# Reading side-chain swaps in a nanobody against a DUF1579 protein

The target, a DUF1579 domain-containing protein from Pseudomonadota: MKLLGFLEGRWSGTAPDGSIFYEAYDRPDAFTLRSRRYKDARFAEETDGSVVSLKNGQITSTWGKYVWRATGVSDGFASFEPVNAPSAFAWRRIDADTVEVTQKWTDEKGLVQSYALELRRVR

The starting nanobody: QVQLVESGGGLVQAGGSLRLSCAASGFTVSIFTNAWYRQAPGKEREWVAAINADDGTIKYADSVKGRFTISRDNAKNTVYLQMNSLKPEDTAVYYCYVWRYFAYWGQGTQVTVSA

The target's site spans strands bearing aromatic residues (W63, Y66, W68, W105, Y115) and polar or charged ones (E23, R37, D48, Q103), along with loops around P16, K65, P86 and E108. Numbering runs sequentially along each chain and follows no antibody scheme.

The structures are computed, so every effect on binding is a prediction, not a measurement. Each variant is built from and compared with the incumbent, the best design so far. Swaps always name binder residues.

## 1. A103T

Verdict on A103T? Prediction: neutral.

In CDR3, alanine touches target Y115 and hydrogen-bonds to it through the backbone. Threonine bonds to target Q103 instead, apparently an even trade. The starting design remains the incumbent.

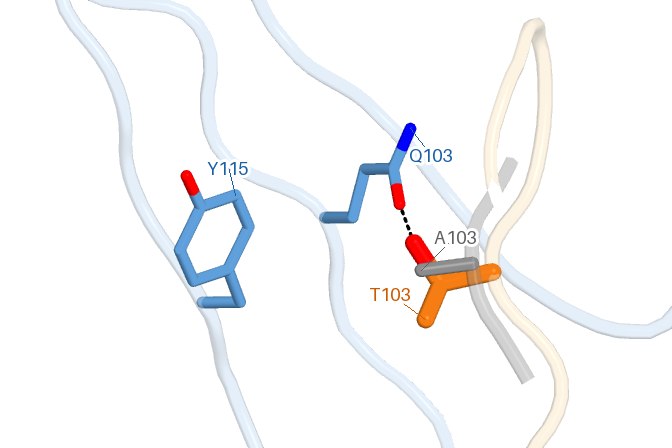
A103T beside target Q103 and Y115, with the old side chain gray, the new one orange and target residues blue. Each close-up shows one of several predicted models, with close polar atoms joined by dashes; the text goes by what most predictions agree on, which may be fewer bonds.

## 2. F102N

Would F102N make the binder better? Prediction: probably not; it looks worse.

This CDR3 phenylalanine rests against target W63, Y66, W68 and P86. The variant has no reliable pose, so lost nonpolar contact is only a plausible cause.

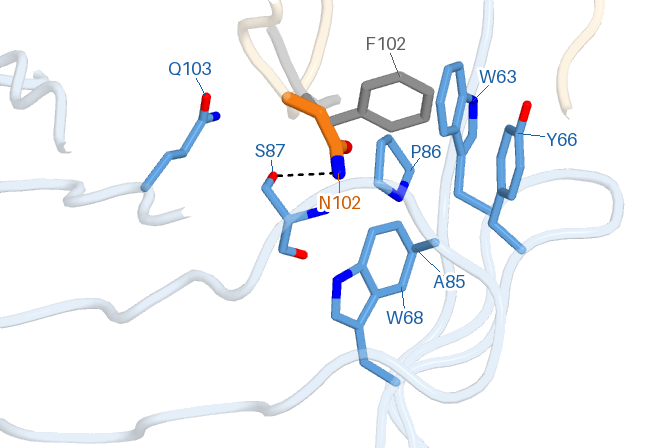
F102N among target W63, Y66, W68 and P86.

## 3. F27L and R100S

Is binding gained or reduced with F27L and R100S? Prediction: greatly reduced.

CDR1's F27 only grazes target Y66, whereas CDR3's R100 forms a salt bridge with target D48, bonds to T47 and leans on W63. The variant cannot be placed confidently. Losing arginine is the likelier cause, but neither swap is isolated.

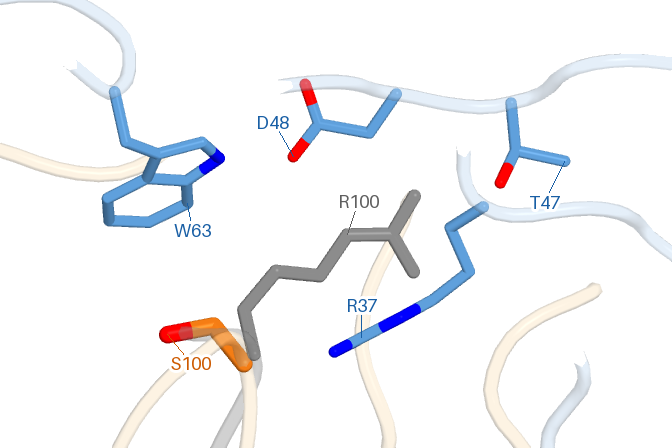
R100S near target R37, T47, D48 and W63.

## 4. R100F and Y101W

Verdict on R100F with Y101W? Prediction: detrimental.

Phenylalanine cannot keep the salt bridge to target D48, and tryptophan adds bulk where CDR3's Y101 meets target R37, D48, S50 and W63. With the pose uncertain, either could be responsible.

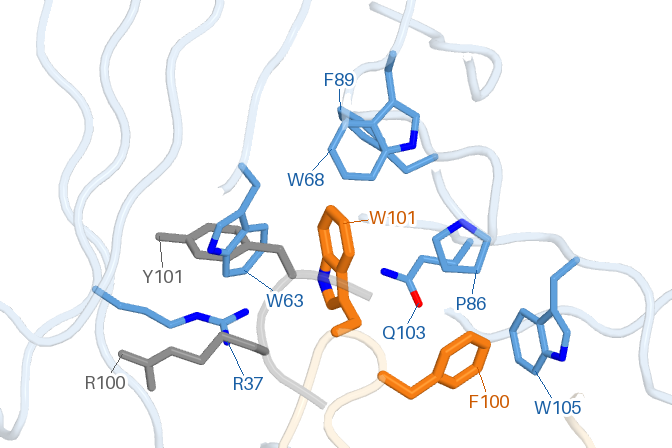
Y101W and R100F near target R37, W63, W68 and Q103.

## 5. Y101R and A103T

Would Y101R with A103T make the binder better? Prediction: probably, yes.

Like tyrosine, R101 contacts target W63 and Q103, but it adds a salt bridge to E23 and a hydrogen bond to S35, despite the target's positive R37 nearby. T103 exchanges target Y115 for Q103 and W105.

Since A103T alone is neutral, the new charge pair probably drives the gain, though the swaps may cooperate. Both carry forward.

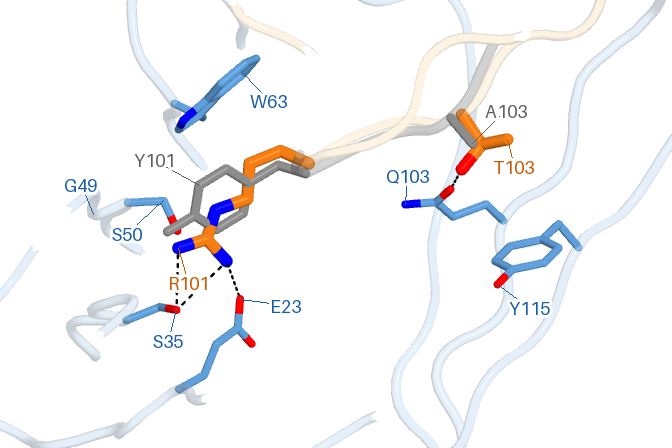
Y101R and A103T with target E23, S35, W63, Q103 and Y115.

## 6. R100P

Is binding gained or reduced with R100P? Prediction: sharply reduced.

The swap removes the arginine that pairs with target D48 and lies against W63, and no dependable pose emerges. Proline also restricts the backbone, which may distort CDR3.

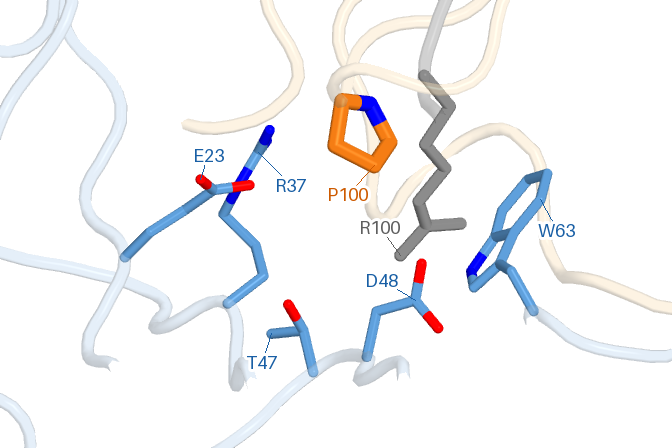
R100P beside target R37, D48 and W63.

## 7. N52S

Verdict on N52S? Prediction: beneficial.

In CDR2, asparagine hydrogen-bonds to target S19, while the smaller serine scarcely reaches D17 or S19. That does not explain the gain. Elsewhere, binder W99 and R100 acquire hydrogen bonds to target Q103, so the loops may settle better. N52S joins the incumbent.

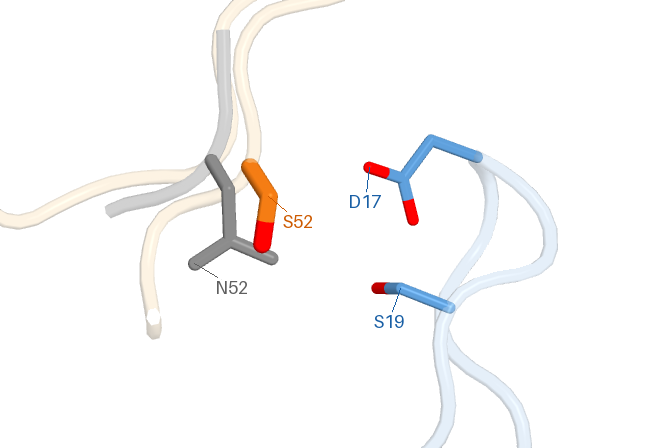
N52S beside target D17 and S19.

## 8. I31D, F102N and Y104R

Would I31D, F102N and Y104R together make the binder better? Prediction: probably, yes.

In CDR1, position 31 trades contact with target W63 for a salt bridge to K65 and a hydrogen bond to Y66. In CDR3, N102 gives up target W63 and Y66, sits against W68 and hydrogen-bonds to S87 and Q103. R104 retains contact with target P86 and adds W105, a salt bridge to E108 and bonds to the backbone of P86 and T106.

The pose shifts, which may be why F102N, harmful alone earlier, is accommodated here. All three carry forward.

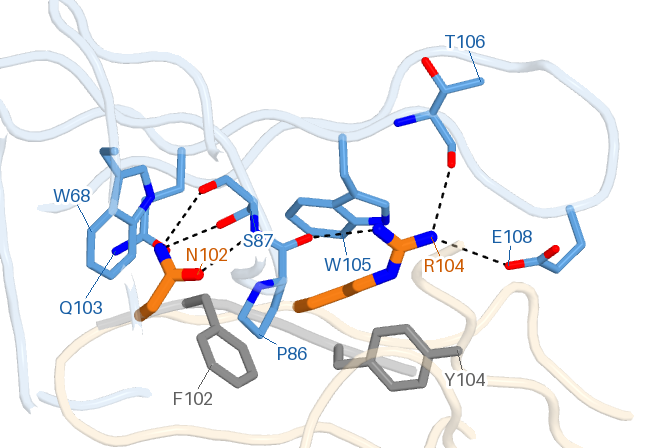
F102N and Y104R with target W68, P86, S87, Q103 and E108.

## 9. N102R, T103Y and R104Y

Is binding gained or reduced with N102R, T103Y and R104Y? Prediction: greatly reduced.

The new side chains find contacts, including target F89, P16 and W105 respectively, but the hydrogen bonds to target S87 and the salt bridge to E108 disappear. Packing seems a poor substitute for these polar links, though no single swap can be blamed.

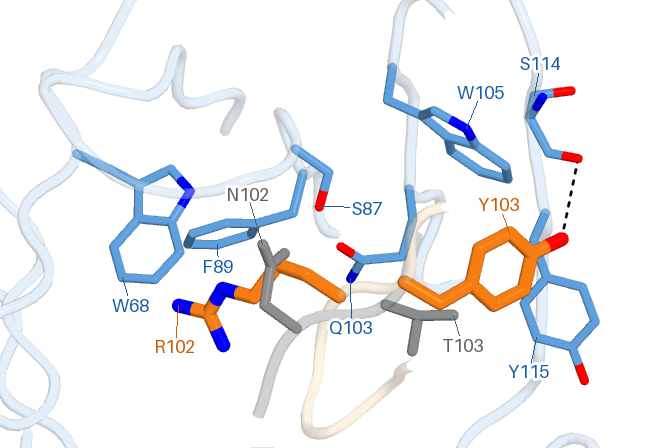
N102R and T103Y near target W68, S87, F89, Q103 and Y115.

## 10. D31S

Verdict on D31S? Prediction: strongly detrimental.

Aspartate pairs with target K65 and bonds to Y66. Serine is shorter and uncharged, and the variant lacks a trustworthy pose. This suggests that a hydroxyl cannot replace the carboxylate here.

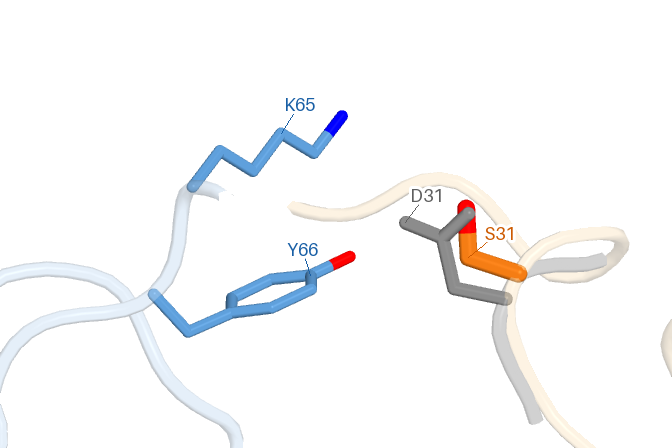
D31S laid onto the incumbent's pose, beside target K65 and Y66.

## 11. F32I, R101K and R104F

Would F32I, R101K and R104F make the binder better? Prediction: probably not; it looks far worse.

CDR1 loses a ring that meets target W63, Y66 and P86. Lysine keeps the charge facing target E23 but offers fewer hydrogen-bond donors for S35 and S50, and phenylalanine cannot pair with target E108. The pose is uncertain and the effects cannot be separated.

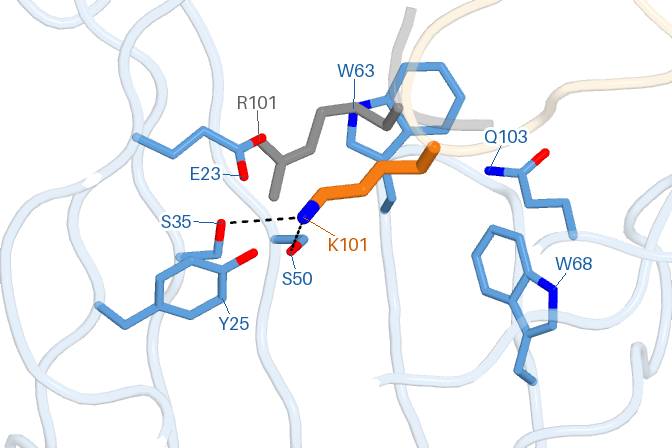
R101K near target E23, S35, S50 and W63.

## 12. W99F, R101Y and R104Y

Is binding gained or reduced with W99F, R101Y and R104Y? Prediction: reduced.

The smaller ring at CDR3 position 99 keeps target A15 and P16 and adds D17, but loses F21 and L117. Both tyrosines still touch the target, yet the salt bridges to its E23 and E108 vanish, plausibly contributing to the decline.

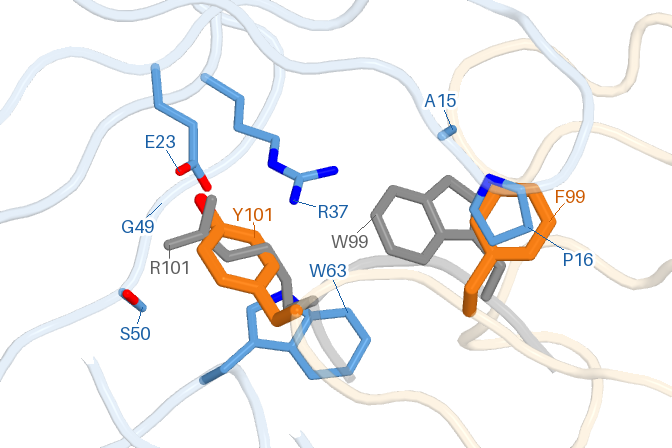
R101Y and W99F with target A15, P16, E23, R37 and W63.

## 13. F27R

Verdict on F27R? Prediction: strongly detrimental.

In the incumbent, F27 now lies against target Y66 and P86, which arginine hardly reaches. A flexible, charged chain seems ill suited to these rings. Binder R104 also loses its bond to target T106.

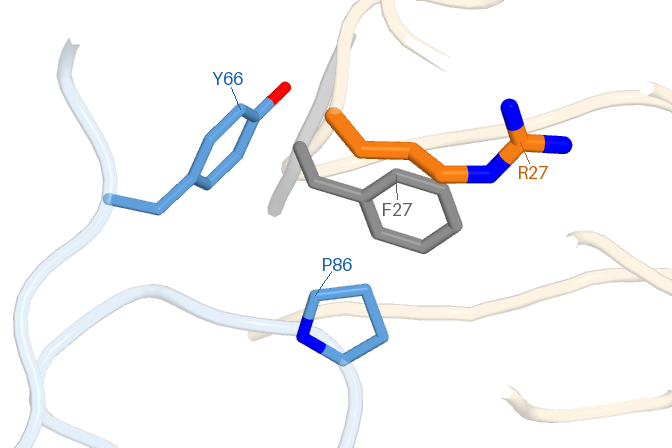
F27R beside target Y66 and P86.

## 14. R104Y

Would R104Y alone make the binder better? Prediction: probably not; it looks far worse.

Tyrosine preserves contact with target P86 and W105 and the bond to T106. It loses the salt bridge to target E108 and the bond to P86's backbone, while binder N102 loses its bond to target Q103. Arginine's charged, hydrogen-bonding tip appears to matter.

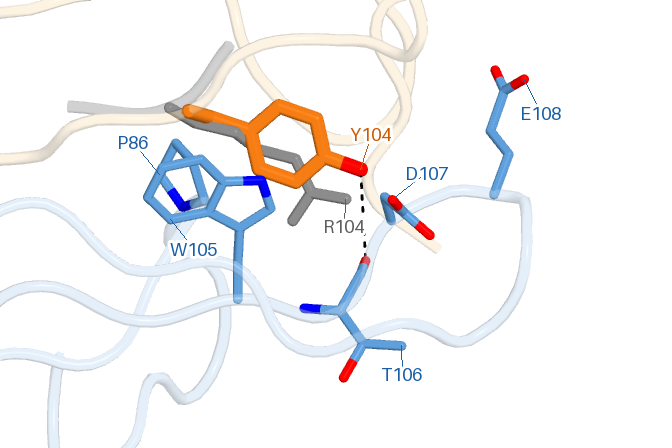
R104Y with target P86, W105, T106 and E108.

## 15. Y97R

Is binding gained or reduced with Y97R? Prediction: gained.

At the base of CDR3, arginine keeps tyrosine's contact with target P16 and also reaches Y115. Binder V2, V98 and W99 pick up target A85, P86 and D17, respectively. No salt bridge is added, so reach and a closer fit may explain the benefit. Y97R carries forward.

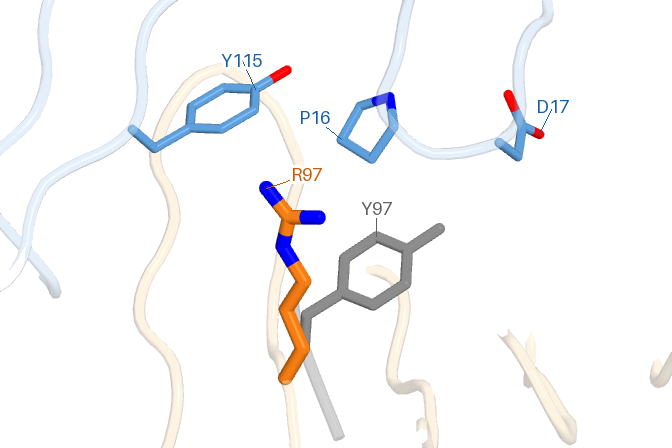
Y97R near target P16, D17 and Y115.

## 16. N102Y

Verdict on N102Y? Prediction: strongly detrimental.

Tyrosine meets the target's aromatic W63, W68 and F89 but forfeits asparagine's hydrogen bonds to S87 and Q103. In this pose, the compact amide apparently offers more than a ring does.

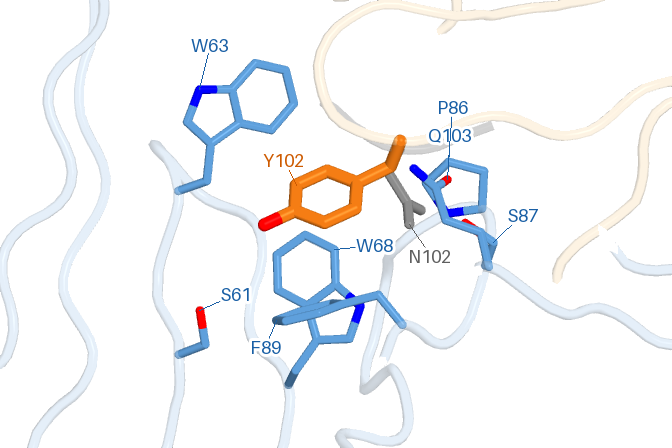
N102Y among target W63, W68, S87, F89 and Q103.

## 17. F32N

Would F32N make the binder better? Prediction: probably not; it looks far worse.

F32 nestles against target W63, Y66 and P86. A small polar side chain probably cannot cover that patch, although there is no convincing pose to confirm this.

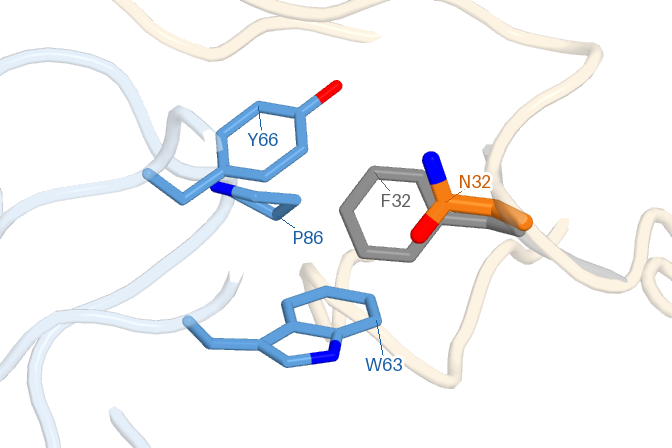
F32N laid onto the incumbent's pose, beside target W63, Y66 and P86.

## The final design

The best design is variant 15: QVQLVESGGGLVQAGGSLRLSCAASGFTVSDFTNAWYRQAPGKEREWVAAISADDGTIKYADSVKGRFTISRDNAKNTVYLQMNSLKPEDTAVYYCRVWRRNTRWGQGTQVTVSA

It carries I31D, N52S, Y97R, Y101R, F102N, A103T and Y104R. Its interface is modeled confidently, and it is predicted to be far better than the start.

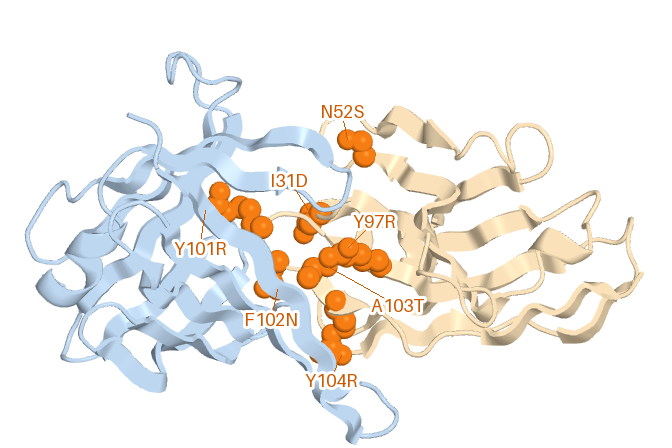
The final complex, with the target pale blue, the binder pale orange and side chains that differ from the start as orange spheres.

## What this target wants

In CDR1, the predictions favor aromatic rings at 27 and 32 against target Y66 and P86, and aspartate at 31 facing target K65. In CDR2, they prefer serine to asparagine at 52, for unclear reasons.

In CDR3, they favor arginine at 100 and 101, paired with target D48 and E23, and at 97, against target P16 and Y115. Arginine is also preferred at 104, where it bonds to the backbone of target P86; its earlier salt bridge to E108 is absent from the final model. In the shifted pose, compact polar N102 and T103 engage target S87 and Q103.

The predictions argue against removing the charges at binder 31, 100 or 104, making 27 or 32 polar, or putting bulk back at 102 once its hydrogen bonds have formed. Despite the site's many aromatic residues, trading these polar links for extra rings is expected to weaken binding.